# Worked Problems on a Minibinder for a GerMN Domain Protein

The target is a GerMN domain-containing protein from Actinomycetes, and the binder is a 78-residue minibinder.

Target sequence: MAATAALAGCGISDAGPRNAGAPAVGGLNREGSELVRVYFLTPDGPWPATRPAPPGAGPQQALDALLGGPTAQERARGLDTALPAGSRVGVQTSAGTVDLRLPWTVAELAGAAVSQLVCTAAAAPGIPGGKPPVDVVVRVHEAGFEGSPWEVGCDETGTVVPRGHAPSG

Starting binder sequence: SLSKEDILKIVDIMENAKYYQLLIIDLETNEYYDADIEEALEELKKGGVRAVFEDRNNIYELDIEDVEEIIYELKKLQ

This is the structural model for those sequences.
Amino acid sequence: MAATAALAGCGISDAGPRNAGAPAVGGLNREGSELVRVYFLTPDGPWPATRPAPPGAGPQQALDALLGGPTAQERARGLDTALPAGSRVGVQTSAGTVDLRLPWTVAELAGAAVSQLVCTAAAAPGIPGGKPPVDVVVRVHEAGFEGSPWEVGCDETGTVVPRGHAPSG
Amino acid sequence: SLSKEDILKIVDIMENAKYYQLLIIDLETNEYYDADIEEALEELKKGGVRAVFEDRNNIYELDIEDVEEIIYELKKLQ
């Protein structure tokens, strides 16, 4: 029973900080900046790092932060990245959906790096439609490939899961 | 301020989880750093910051009373 409330607060970080355990009442409700979650890696798998972002930061800014790698403090906590340095990912959104345009093929990336991209995209601020991260569809467009993108999502454990066909919503 | 349930959840995470984050954010500059719970109390008392606790699935904004209650609960476990 009690775990349900905590889990519900966790899964709703997109654009809706009101219910993420925020202290909405009591007078110290200071919303000076939005929060962004950037998925790095621990020895146990993908793990989000939370950072403040300027107001109005969107999915492109979240992916840019990811590709910039962990800060020194984040590395000291044991967070690492499997993504190549010095690259940029194109990001476009539609309702409940993030399209990622990669400068690599998926085969060039470790599976952990794909998880970092997909989970950061799904958790990004500013995705239209107000869907929780677990319900966001991420469409991965590989470099040099004009066919249908991979349609995936990120579950509560940071695992990339298929979202085949159209979102069934 | 947070519910007792959320306070106890945070205490459990701080005692048992391998990874979590407590972040201090300057309200004017948006600069930030990781802190322990005692540092968070000190910074909140000075003012001009927000304190955010995060684990894999939850983000909590903490005020002074929340931090004081977390410290109290942690000391009971000693």

Every structure and every effect on binding below is computed from models, and none has been tested in the laboratory.

## The loop after strand 3

Trial 1 starts from the starting binder, which is the first working design. It combines E5A in helix 1, R56I in the loop after strand 3, and D63I in a later loop. E5 and D63 have no steady contact with the target. R56 is busy: its side chain hydrogen-bonds to the backbone of the target's P46 and T157 and lies against W47 and T157, while its own backbone hydrogen-bonds to the target's R37. If the E5A + R56I + D63I variant were made, would it lose grip on the target?

Prediction: yes, its grip would loosen, and the working design stays as it is. The model finds no trustworthy placement for the three new side chains, so no new contacts can be read. A likely factor is that isoleucine's side chain has no polar group to replace arginine's hydrogen bonds, though three swaps made together cannot be separated.

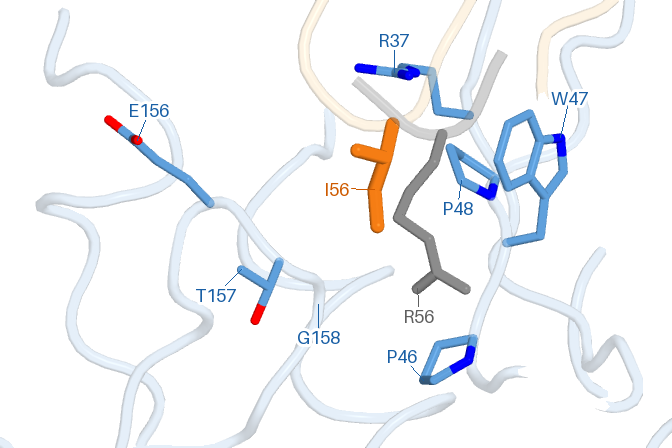
Close-up of R56I near the target's R37, P46, W47 and T157, with the old side chain in gray, the new one in orange and the target's residues in blue. Each close-up shows one of several predicted models, with close polar atoms joined by dashes; the discussion ignores those that don't recur across predictions.

Trial 2 returns to the same working design with L27M + R56I + I59Q. L27, in the loop between strands 1 and 2, has no steady contact. R56 has the contacts just described. I59, in strand 4, rests against the target's R37. Explain whether this variant gains or loses affinity for the target compared with the working design.

Prediction: it loses affinity, so the working design is unchanged. Again the new side chains have no reliable position against the target. The loss is consistent with a need for a polar, charged side chain at 56, but I59Q also puts a polar group where a greasy one was, and the trial cannot divide the blame.

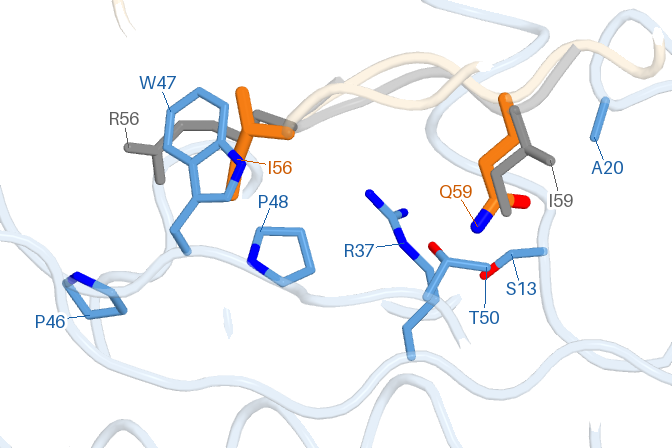
Close-up of R56I and I59Q, with the variant laid onto the earlier design's pose, near the target's R37, P46, W47 and T50.

## Strand 1, its approach and strand 2

Trial 3 is a single swap, Y19F, in the loop leading into strand 1. Y19 packs against the target's T42 and W47. Phenylalanine keeps the aromatic ring and drops only the hydroxyl. Would it be possible to say how binding shifts, if at all, with this variant?

Prediction: it shifts downward, and Y19 stays. The model no longer places residue 19 with confidence. Since the ring is kept, the missing hydroxyl is the natural suspect, yet Y19 shows no side-chain hydrogen bond to the target here, so the contacts leave the reason open.

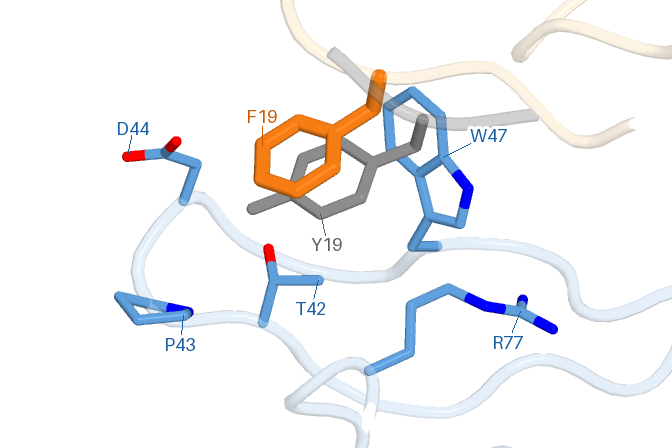
Close-up of Y19F near the target's T42, P43, D44, W47 and R77.

Trial 4 pairs Q21E in strand 1 with D34E in strand 2. Q21's side chain hydrogen-bonds to the backbone of the target's T50 and packs on T50 and R77. D34 forms a salt bridge with R77, packs on Q73, and hydrogen-bonds to Q73 through its own backbone. If the Q21E + D34E variant were made, would it lose grip on the target?

Prediction: yes, its grip would loosen, and neither swap is kept. Both glutamates lack a dependable pose. Negative charge close to the target's R77 might seem welcome, so charge alone does not account for the result, and the pair does not show which swap does the harm.

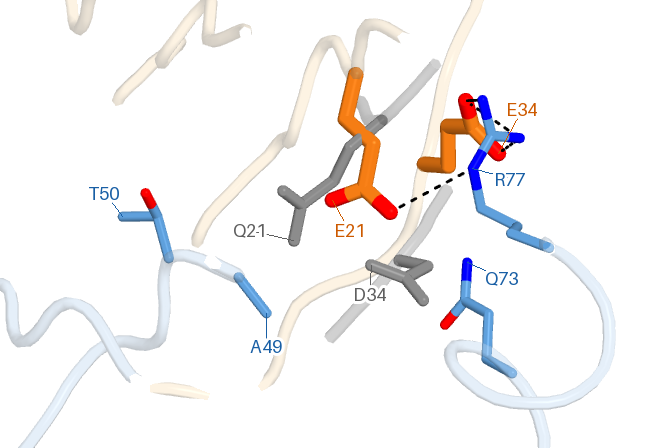
Close-up of Q21E and D34E near the target's A49, T50, Q73 and R77.

## Helix 1 and strand 3

Trial 5 is E5M, in helix 1, at a position with no steady contact to the target. The swap trades a charged side chain for a greasy one. Explain whether the variant gains or loses affinity compared with the working design.

Prediction: neither; affinity is conserved, and the working design keeps E5. The modeled pose moves somewhat, but M5 has no steady contact either. The simplest inference is that a side chain that does not touch the target has little binding to lose.

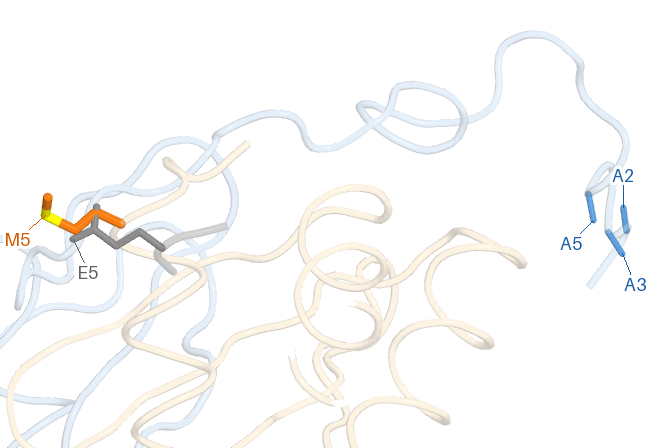
Close-up of E5M near the target's A2, A3 and A5.

Trial 6 is E54R, in strand 3. E54 forms a salt bridge with the target's R37 and packs on T50. The swap reverses the charge, placing one arginine near another. How does binding shift, if at all, with this variant?

Prediction: it shifts upward, by a large margin, and E54R becomes part of the working design. In the shifted pose, R54 packs on the target's W47 and P48 and hydrogen-bonds to T50, while D34 now packs on R77. There are costs: R54 sits near the like-charged R37, the backbone hydrogen bonds from D55 and R56 to R37 disappear, and R56 no longer bonds to T157. A plausible inference is that arginine's long side chain earns more from W47 and P48 than the salt bridge gave, though the contacts do not fully explain so large a gain.

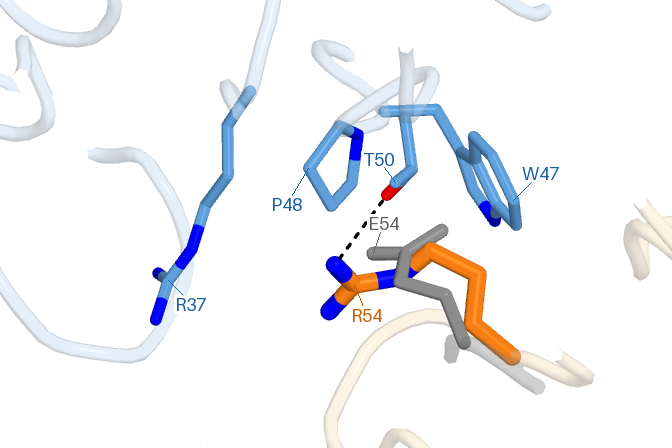
Close-up of E54R near the target's R37, W47, P48 and T50.

## Residues 54 and 56 against the tryptophan

Trial 7 is R56V, tried alone. In the new working design, R56's side chain hydrogen-bonds to the backbone of the target's P46 and packs on W47. If the R56V variant were made, would it lose grip on the target?

Prediction: yes, its grip would loosen, and by a great deal; R56 is retained. V56 has no confidently modeled contact. Because nothing else changes, the loss belongs to this position. Valine is short and its side chain cannot hydrogen-bond, which probably costs the link to P46.

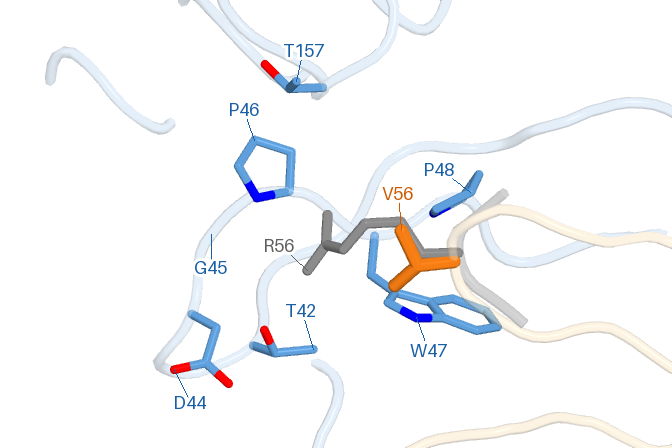
Close-up of R56V, with the variant laid onto the earlier design's pose, near the target's P46, W47, P48 and T157.

Trial 8 combines Y32H in strand 2, R54Q in strand 3 and E61V in strand 4. Y32 packs on the target's R51 and P52. R54 covers W47 and P48 and bonds to T50. E61 has no steady contact. Explain whether this variant gains or loses affinity compared with the working design.

Prediction: it loses affinity heavily, and all three swaps are dropped. None of the new residues settles into a believable position. Histidine is smaller than tyrosine and glutamine is shorter than arginine, so lost packing is a fair inference, but its source could be either position or both.

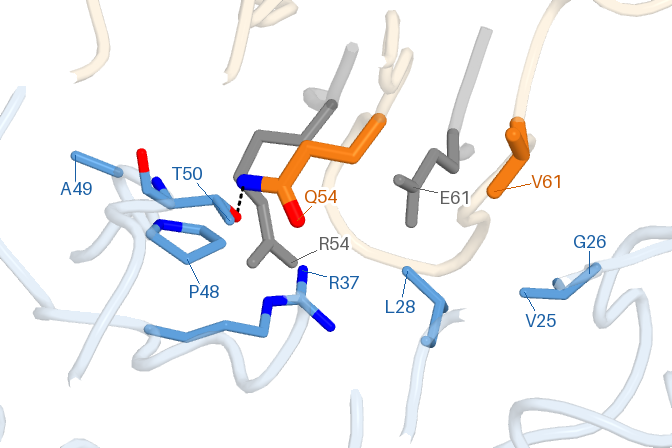
Close-up of R54Q and E61V near the target's R37, P48, A49 and T50.

Trial 9 is R54K + R56K, which keeps the positive charge at both positions. R54 packs on the target's W47 and P48 and bonds to T50; R56 bonds to the backbone of P46 and packs on W47. How does binding shift, if at all?

Prediction: it shifts downward, far below the working design, which keeps both arginines. The pose moves. K54 now hydrogen-bonds to the backbone of P48 and packs on T50, K56 keeps only its packing on W47, and D34 no longer packs on R77. The inference is that positive charge by itself is not enough here: lysine lacks arginine's broad, flat end group.

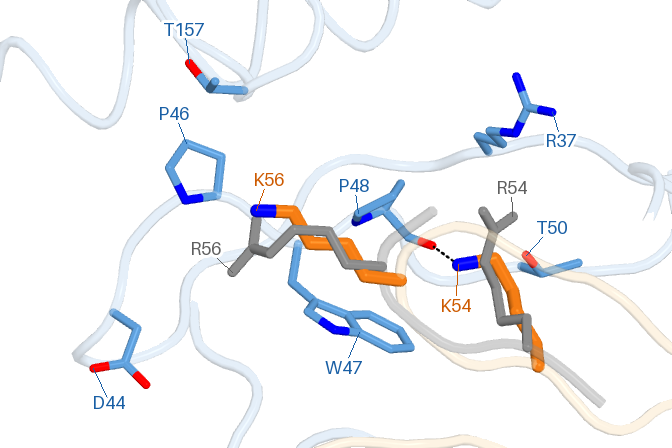
Close-up of R56K and R54K near the target's R37, P46, W47, P48 and T50.

## The loops flanking strand 1, and strand 4

Trial 10 joins Y20H, in the loop before strand 1, to L27D, in the loop after it. Y20 only grazes the target's W47 and R77, and L27 has no steady contact. If the Y20H + L27D variant were made, would it lose grip on the target?

Prediction: yes, its grip would loosen substantially, so neither swap is adopted. H20 grazes the same two residues, and D27 comes lightly up to the target's E31. Two negative charges near each other are unlikely to help, but such light contacts do not explain so big a drop.

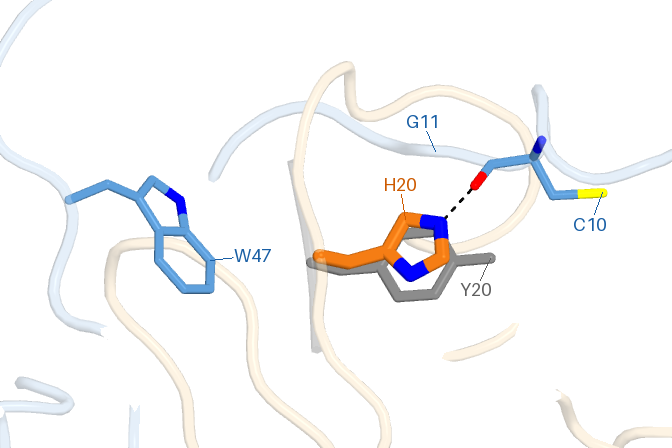
Close-up of Y20H, with the old binder laid onto the new pose, near the target's C10, G11 and W47.

Trial 11 is A17S, in the loop after helix 1, with E61D, in strand 4. Neither A17 nor E61 holds a steady contact. Both changes are small: one adds a hydroxyl, and the other shortens an acid. Explain whether this variant gains or loses affinity compared with the working design.

Prediction: it gains affinity, and both swaps are carried forward. S17 still has no steady contact, and D61 makes only a faint one with the target's A24. The pose shifts, and L23 in strand 1 now packs on the target's R51. Nothing in these contacts clearly explains the gain or credits one swap over the other.

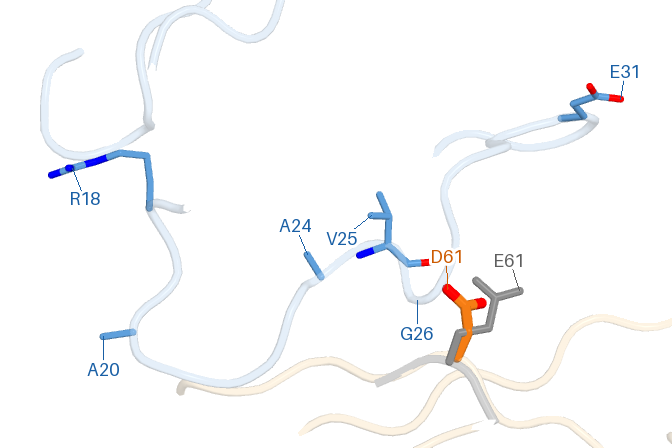
Close-up of E61D near the target's R18, A20, A24, V25 and E31.

## Strand 2 and the basic patch

Trial 12 is N30L in strand 2 with D55F in strand 3. N30 packs on the target's P52, and D55 lightly touches W47. How does binding shift, if at all, when both polar residues become greasy?

Prediction: it shifts downward, a long way, and the working design keeps N30 and D55. Neither new side chain has a pose worth trusting. Losing polarity at both places is the likely common thread, but the trial does not show which loss matters more.

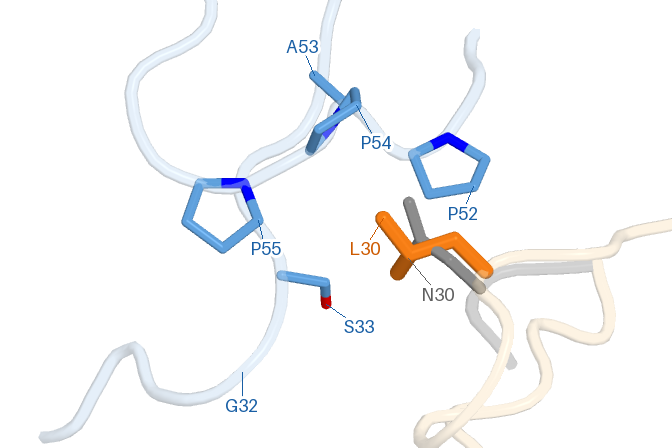
Close-up of N30L, with the variant laid onto the earlier design's pose, near the target's S33, P52, A53 and P55.

Trial 13 brings back Q21E + D34E and adds R56K. Q21 now packs on the target's W47, T50 and R77 and still hydrogen-bonds to the backbone of T50. D34 keeps its salt bridge with R77 and its backbone hydrogen bond to Q73. R56 bonds to the backbone of P46 and packs on W47. If this variant were made, would it lose grip on the target?

Prediction: yes, its grip would loosen severely, and all three swaps are left out. The model is unsure of every new side chain. Lysine at 56 keeps arginine's charge but not its shape, which may contribute; the three effects remain tangled.

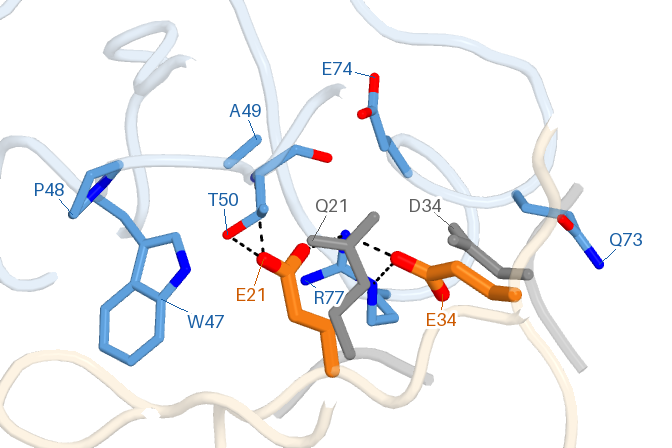
Close-up of Q21E and D34E near the target's W47, T50, Q73, E74 and R77.

Trial 14 tries D34E without Q21E, alongside R54S in strand 3 and I59V in strand 4. D34 has the contacts listed in the previous trial. R54 packs on the target's W47 and P48, bonds to T50 and sits near R37. I59 skims A22, L35 and T50. Explain whether this variant gains or loses affinity compared with the working design.

Prediction: it gains affinity, and all three swaps join the working design, with serine replacing the arginine at 54. E34 keeps the salt bridge with R77 and the backbone bond to Q73, and packs on both, despite lying near the like-charged E74. S54 keeps a hydrogen bond to T50, and V59 packs on R37. The backbone of Y19 now bonds to W47 and R77, and that of D55 to R37, while Y19's packing on P43 and Q21's on W47 are lost. Glutamate's extra length may help it cover R77, though no single swap can claim the gain.

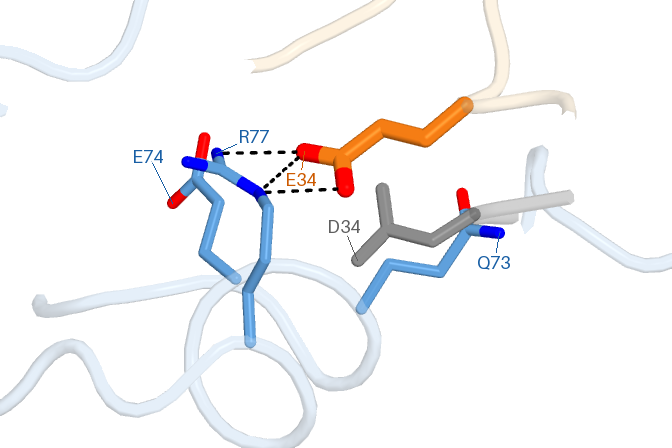
Close-up of D34E near the target's Q73, E74 and R77.

## Y19 and its polar neighbors

Trial 15 is Y19V + N30W. Y19 packs on the target's T42 and W47 and bonds to W47 and R77 through its backbone. N30 packs on P52, and its side chain hydrogen-bonds to S33 and to the backbone of A53. How does binding shift, if at all?

Prediction: it shifts downward, and Y19 and N30 remain. V19 touches only W47. W30 packs on S33, P52 and P55 but forms no hydrogen bonds. Elsewhere, Q21 trades its packing on T50 and R77 for W47 and A49, Y32 gains a hydrogen bond to R51, and L23 leaves R51. The inference is that added bulk does not make up for the lost tyrosine ring and asparagine hydrogen bonds, taken together.

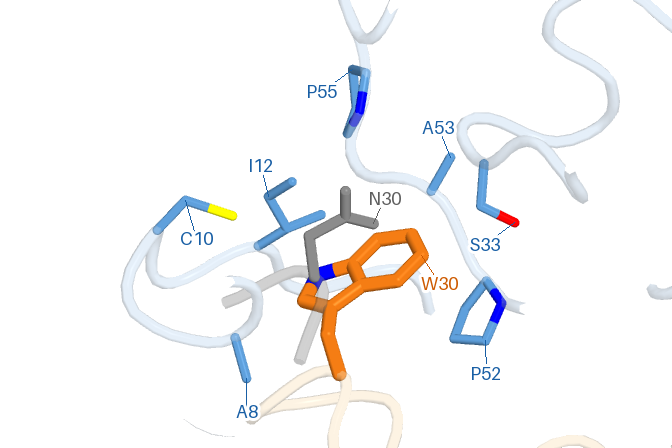
Close-up of N30W near the target's S33, P52, A53 and P55.

Trial 16 is Y19H + N57V. Y19 is as before, and N57, in the loop after strand 3, hydrogen-bonds through its side chain to the backbone of the target's E156. If this variant were made, would it lose grip on the target?

Prediction: yes, its grip would loosen, and the working design stands. H19 still packs on T42 and W47 and keeps the backbone bond to R77, but not the one to W47. V57 merely brushes the target's A22 and R37, and R56 loses its bond to P46. Valine's side chain cannot hydrogen-bond, which likely explains the lost link to E156; the share due to H19 is unknown.

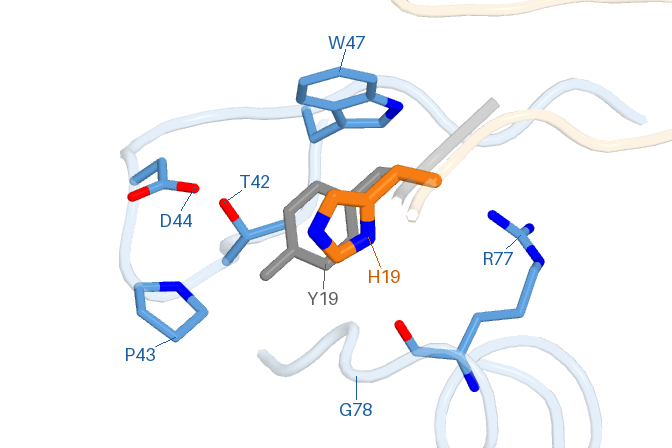
Close-up of Y19H near the target's T42, P43, D44, W47 and R77.

## The final design and what this target wants

The best design overall is the one that emerges from trial 14. It differs from the start by A17S + D34E + E54S + I59V + E61D, and is predicted to bind far better.

Final binder sequence: SLSKEDILKIVDIMENSKYYQLLIIDLETNEYYEADIEEALEELKKGGVRAVFSDRNNVYDLDIEDVEEIIYELKKLQ

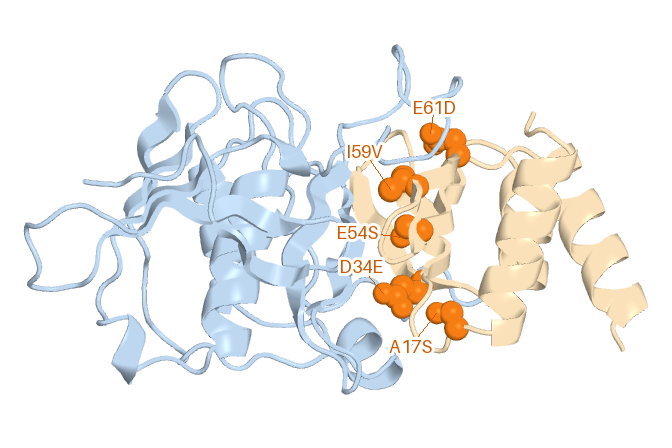
The whole final complex, with the target in pale blue, the binder in pale orange, and the side chains that differ from the start as orange spheres.

The predictions favor arginine at 56 above all. Valine alone is costly there, and isoleucine and lysine appear only in losing combinations. The position calls for a side chain that can both hydrogen-bond to the backbone of the target's P46 and lie against W47.

Position 19 favors tyrosine. Phenylalanine alone loses, and valine and histidine lose in company. Position 34 suits an acid facing the target's R77; glutamate works in the final design. Q21 is best left alone: Q21E loses both times, but always beside D34E, so the case against it is suggestive only.

Position 30 favors a compact polar residue that can reach S33 and the backbone of A53; leucine and tryptophan both fail there, each with a partner swap. N57 deserves similar caution, on thinner evidence.

Position 54 is less settled. Arginine alone beats glutamate, and serine later advances alongside other swaps, whereas glutamine and lysine fall in combinations. A hydrogen bond to T50 is common to both successful replacements.

Around these, L23, I25 and Y32 pack against the target's R51 and P52, and V52 against L35, so greasy and aromatic side chains seem suited there, though these positions are little tested. Away from the contacts, E5M is neutral, while A17S + E61D helps for reasons the model does not reveal. What to avoid, on these predictions, is trading the polar side chains at 30, 56 and 57 for greasy ones, or assuming that matching charge alone can replace an arginine.